# A nanobody against a Burkholderiales UBA domain-containing protein

The target is the nascent polypeptide-associated complex subunit alpha-like UBA domain-containing protein from Burkholderiales.

Target sequence, possibly a single domain: MISPAQPTGAKPLTIARTKTQKVKDALEVAGAELVLTNEVLQEALPDEAKEDALVSRALEQNLEVESKVQQAADELTAVTKLLKAEEAHTEKLEKVIEGLVEANKK

Starting nanobody, numbered sequentially along the chain: QVQLQESGGGLVQAGGSLRLSCAASGSIFRIVAMDWDRQAPGKQRELVATITKNGLTAYADSVKGRFTISRDNAKNTVYLQMNSLKPEDTAVYYCNAEANERPFIYYEYWGQGTQVTVSS

All structures and binding effects here are computed, and none has been tested by experiment.

## Round 1: N54H+N96D+E98H+Y106H

Binder N54, in CDR2, hydrogen-bonds to target E75. In CDR3, N96 and E98 engage target K81, while Y106 hydrogen-bonds to target Q70 and D74. The variant's predicted complex is looser than that of the parent sequence, here the starting nanobody. No reliable pose emerges, but losing the E98 salt bridge and the tyrosine hydroxyl may contribute.

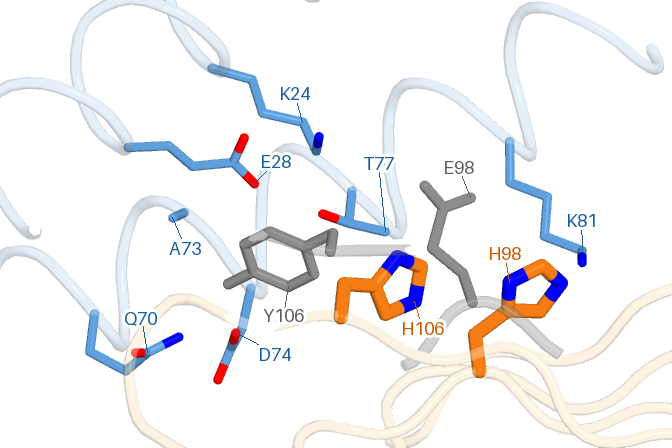
Y106H and E98H near target Q70, D74 and K81, with old side chains gray, new ones orange and target residues blue. Dashes in these pictures mark polar contacts in a single prediction; some don't hold up in repeat predictions, and the text doesn't count them.

## Round 2: D35N+N54I

Binder D35, in CDR1, forms a salt bridge with target K81, and N54 bonds to target E75. Predicted binding holds steady, so the parent sequence stays. N35 still touches K81, while I54 only grazes E75. A new bridge from binder E108 to K81 may compensate for the lost charge.

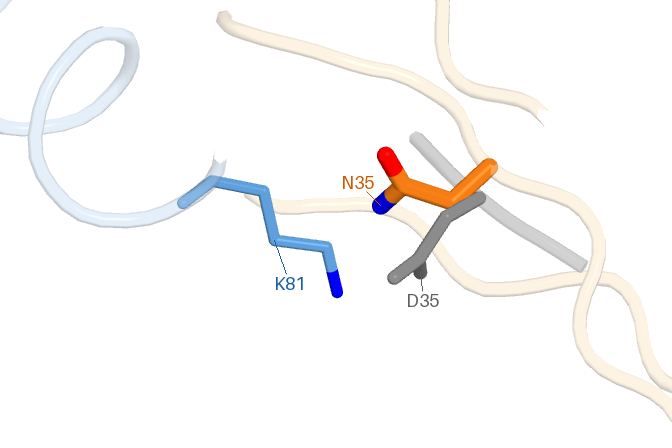
D35N beside target K81.

## Round 3: R102K+P103A

In CDR3, R102 has no lasting target contact, and P103 brushes target V35 and Q70. Computed affinity stays about level, and neither replacement is kept. K102 remains unengaged and A103 skims target A32, suggesting that these modest changes are peripheral.

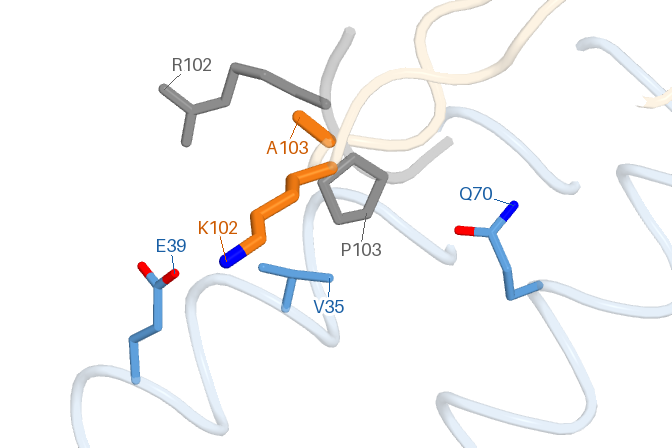
P103A and R102K near target V35, E39 and Q70.

## Round 4: N100R

N100, in CDR3, scarcely reaches target Q70 and D74. The variant outperforms the parent sequence in modeled binding and takes its place. R100 lies against Q70 and forms a salt bridge with D74, contacts that binder R30 gives up. Arginine's length and positive charge probably suit this acidic spot.

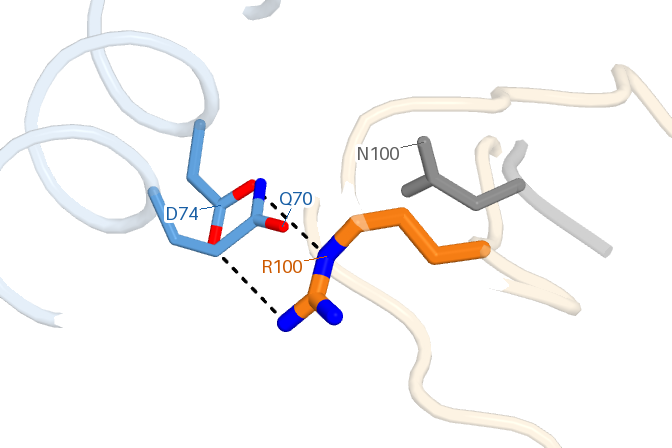
N100R beside target Q70 and D74.

## Round 5: P103V+F104W

Binder P103 now rests on target V35. F104 nestles among target E28, G31, V35, V69, Q70 and A73. The complex is predicted to be far looser than with the parent sequence, and its geometry is uncertain. Tryptophan may be too large for this helical surface, and removing proline may alter the loop.

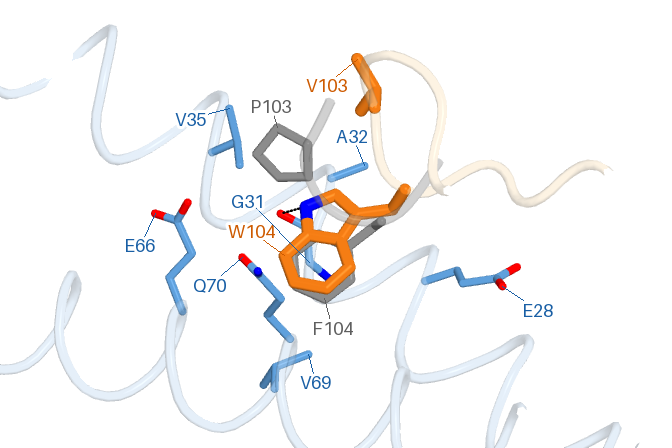
F104W and P103V near target G31, V35, V69 and Q70.

## Round 6: V32F+T52V+N54K+N96T

Binder V32 (CDR1) touches target D74, and T52 (CDR2) touches target A78. N54 and N96 hydrogen-bond to target E75 and K81, respectively. Predicted binding deteriorates sharply. F32 shifts to target T77, V52 keeps A78, and both hydrogen bonds disappear. Those losses, or the bulk at position 32, could be responsible.

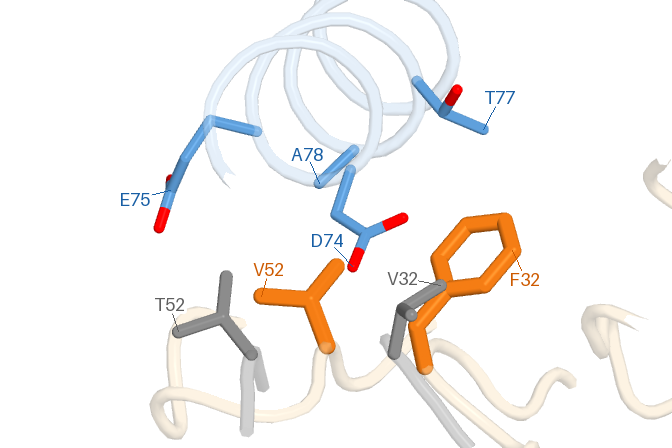
V32F and T52V near target D74, E75, T77 and A78.

## Round 7: V32N+F104Y

Binder V32 leans on target D74, while F104 covers the patch around target G31 and V69. Expected affinity sinks far below that of the parent sequence. The variant cannot be placed reliably, but both replacements add polar groups that may be costly to bury.

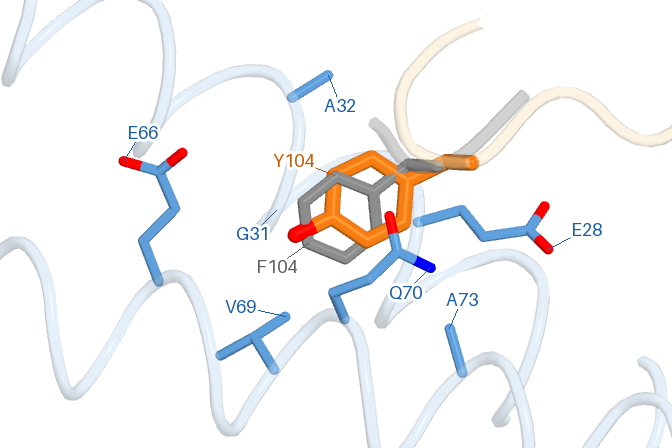
F104Y among target G31, V69, Q70 and A73.

## Round 8: N54Q+E98K

Binder N54 bonds to target E75, while E98 touches target T77 and pairs with K81. The variant underperforms the parent sequence in predicted binding. Q54 hardly meets E75, and K98 lies against T77 and K81 without a salt bridge. Placing two positive charges together is a plausible penalty.

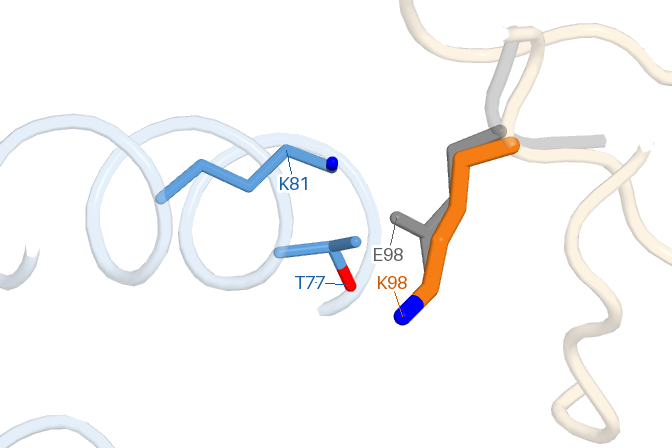
E98K beside target T77 and K81.

## Round 9: V32I+Y106S

Binder V32 contacts target D74. Y106 rests on target E28, A73 and D74 and hydrogen-bonds to Q70 and D74. The modeled complex is looser than with the parent sequence. I32 additionally reaches target T77 and A78, but S106 loses the tyrosine's bonds, and neighboring contacts rearrange. Serine is probably too small to fill the vacancy.

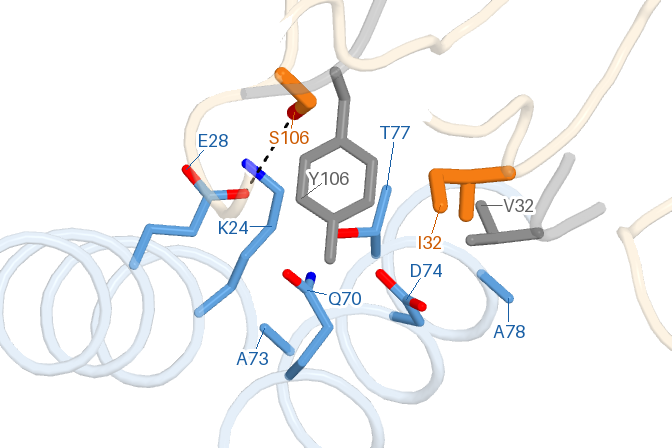
Y106S and V32I near target E28, Q70, D74, T77 and A78.

## Round 10: A33Q+I105V

A33, in CDR1, only brushes target A78, and I105, in CDR3, makes no persistent contact. Predicted binding improves, and both replacements join R100 in the parent sequence. Q33 settles against A78, while V105 stays free. Glutamine's longer reach may explain the gain, although neither replacement is tested alone.

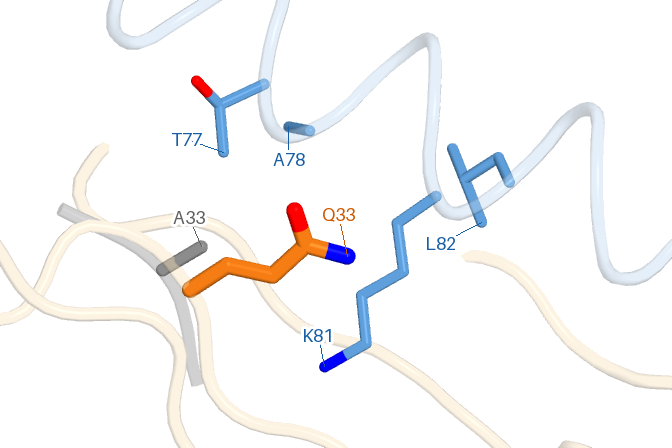
A33Q near target T77, A78, K81 and L82.

## Round 11: V32Q+R100Q+F104L+Y106T

Binder V32, R100 and Y106 converge on target D74, and F104 occupies the adjoining nonpolar patch. Computed affinity falls far below that of the parent sequence, with no dependable pose. Removing two aromatic rings and a salt bridge probably strips out the center of the interface.

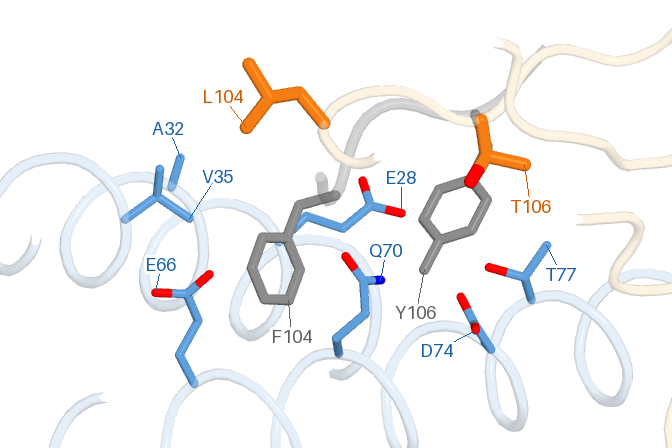
F104L and Y106T, overlaid on the earlier pose, near target V35, Q70 and D74.

## Round 12: D35E+T50I+N54K+Y106W

Binder D35 pairs with target K81, T50 (CDR2) touches target L82, and N54 bonds to target E75. Y106 bonds to target Q70 and D74. In predicted binding, the variant greatly underperforms the parent sequence. Its contacts are unresolved, but four larger side chains may crowd the interface.

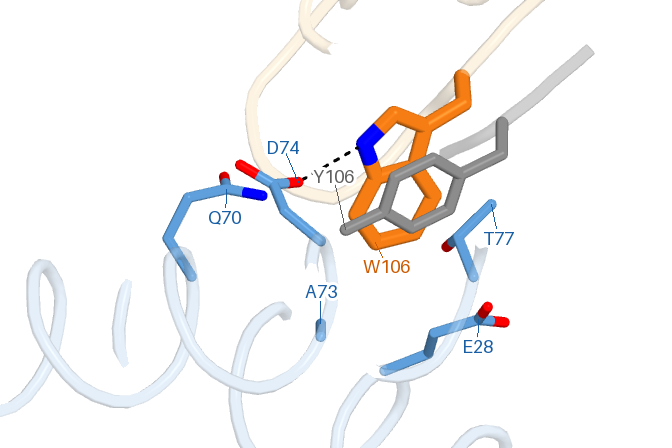
Y106W near target E28, Q70, A73, D74 and T77.

## Round 13: R100L+P103V

Binder R100 bridges to target D74, while P103 lightly touches target V35 and Q70. The complex is expected to be much looser than with the parent sequence, and no clear arrangement emerges. Leucine cannot supply the salt bridge, and valine may disturb the loop next to F104, as suspected in round 5.

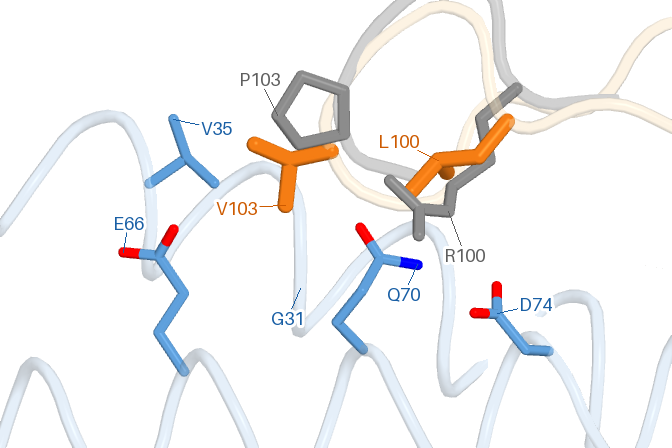
R100L and P103V, overlaid on the earlier pose, near target V35, Q70 and D74.

## Round 14: V32M+A58G+E98K+F104L

Binder V32 meets target D74, E98 pairs with target K81, and F104 covers target G31 and V69. A58, in CDR2, has no stable partner. Modeled binding deteriorates steeply, leaving the pose uncertain. Charge reversal and loss of the aromatic ring are plausible causes that cannot be separated here.

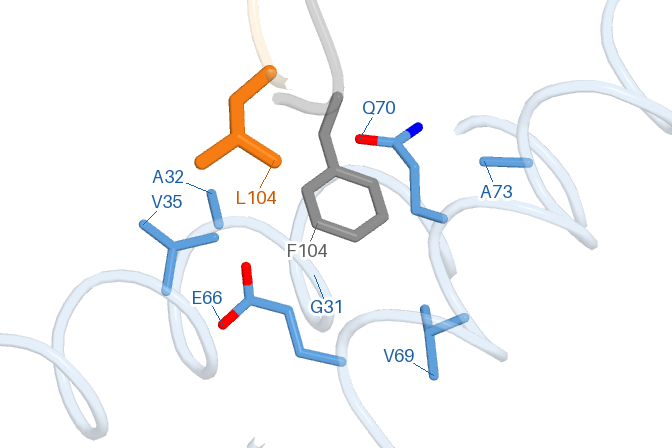
F104L, overlaid on the earlier pose, among target G31, V35, V69 and A73.

## Round 15: V32L+D35H+N54V+Y106F

Binder V32 touches target D74, while D35, N54 and Y106 make polar links to target K81, E75 and D74, respectively. Predicted affinity drops far below that of the parent sequence. New contacts cannot be assigned, but losing several polar groups together may outweigh keeping a ring at 106.

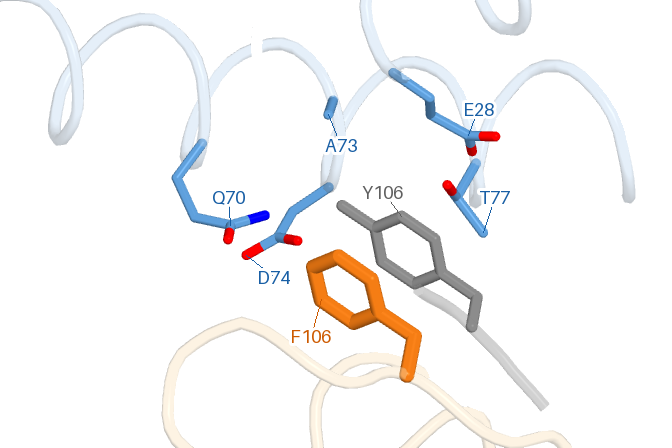
Y106F, overlaid on the earlier pose, near target Q70, A73 and D74.

## Round 16: I28T+V32I+K53S+E101V

Binder V32 touches target D74, with which K53 (CDR2) forms a salt bridge. I28 (CDR1) and E101 (CDR3) lack lasting contacts. The variant outperforms the parent sequence in computed binding, and all four replacements are kept. I32 spans target D74 and A78, while T28, S53 and V101 are unengaged. The added packing may help, but contacts alone do not explain a gain despite the lost bridge, and I32 also appears in the setback of round 9.

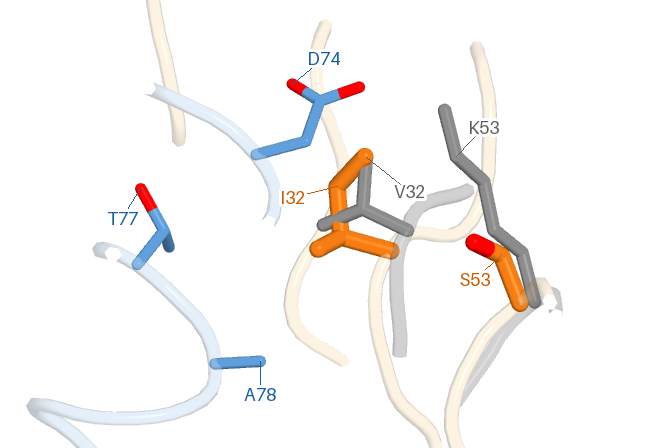
V32I and K53S near target D74, T77 and A78.

## Round 17: I32A+D35F+P103R+Y106F

Binder I32 rests on target D74 and A78, and D35 pairs with target K81. P103 grazes target V35, and Y106 bonds to target Q70 and D74. The predicted complex is far looser than with the parent sequence and has no trustworthy pose. Reduced packing, missing polar bonds and an altered loop could all contribute.

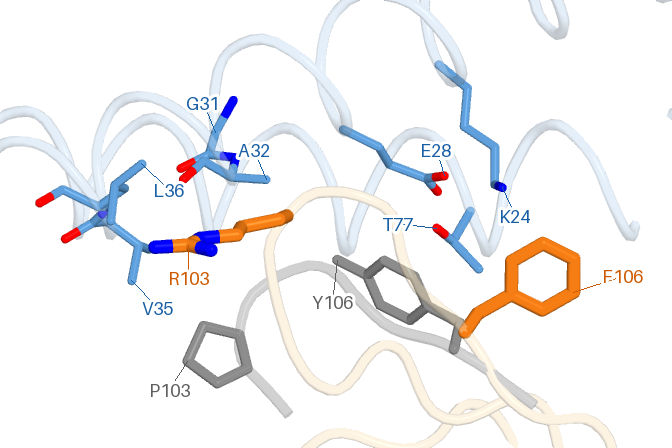
Y106F and P103R, overlaid on the earlier pose, near target E28, V35 and T77.

## What the target wants from a binder

The best design comes from round 16 and carries I28T+V32I+A33Q+K53S+N100R+E101V+I105V. It is predicted to bind far better than the starting nanobody, with moderate confidence in the modeled interface.

Final sequence: QVQLQESGGGLVQAGGSLRLSCAASGSTFRIIQMDWDRQAPGKQRELVATITSNGLTAYADSVKGRFTISRDNAKNTVYLQMNSLKPEDTAVYYCNAEARVRPFVYYEYWGQGTQVTVSS

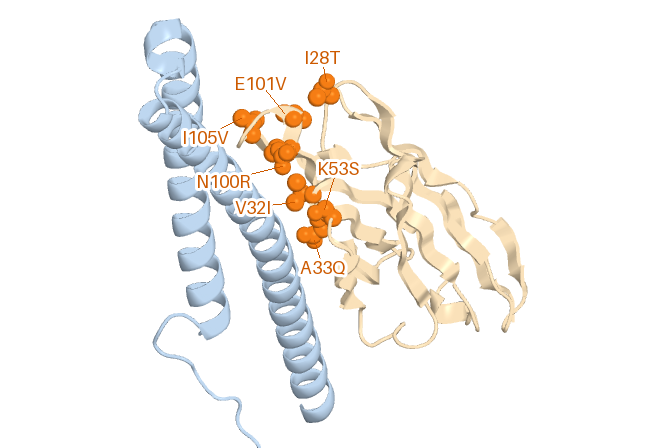
The final complex, with the target pale blue, the binder pale orange and side chains that differ from the start as orange spheres.

The predictions favor a CDR3 that presents two aromatic rings and a positive charge to the target's helices. Binder F104 covers target G31, V35, V69 and A73, while Y106 hydrogen-bonds to target Q70 and D74. Binder R100 pairs with D74 and is the only gain traced to a single replacement.

Target K81 appears to prefer acidic and polar partners, supplied by binder D35, N96, E98 and E108. Medium-sized side chains at binder positions 32 and 33 add packing against target A78.

The predictions disfavor variants that replace F104, Y106 or R100, put lysine at 98, or put valine at 103. Each warning comes from combined replacements, so the individual costs remain inferences.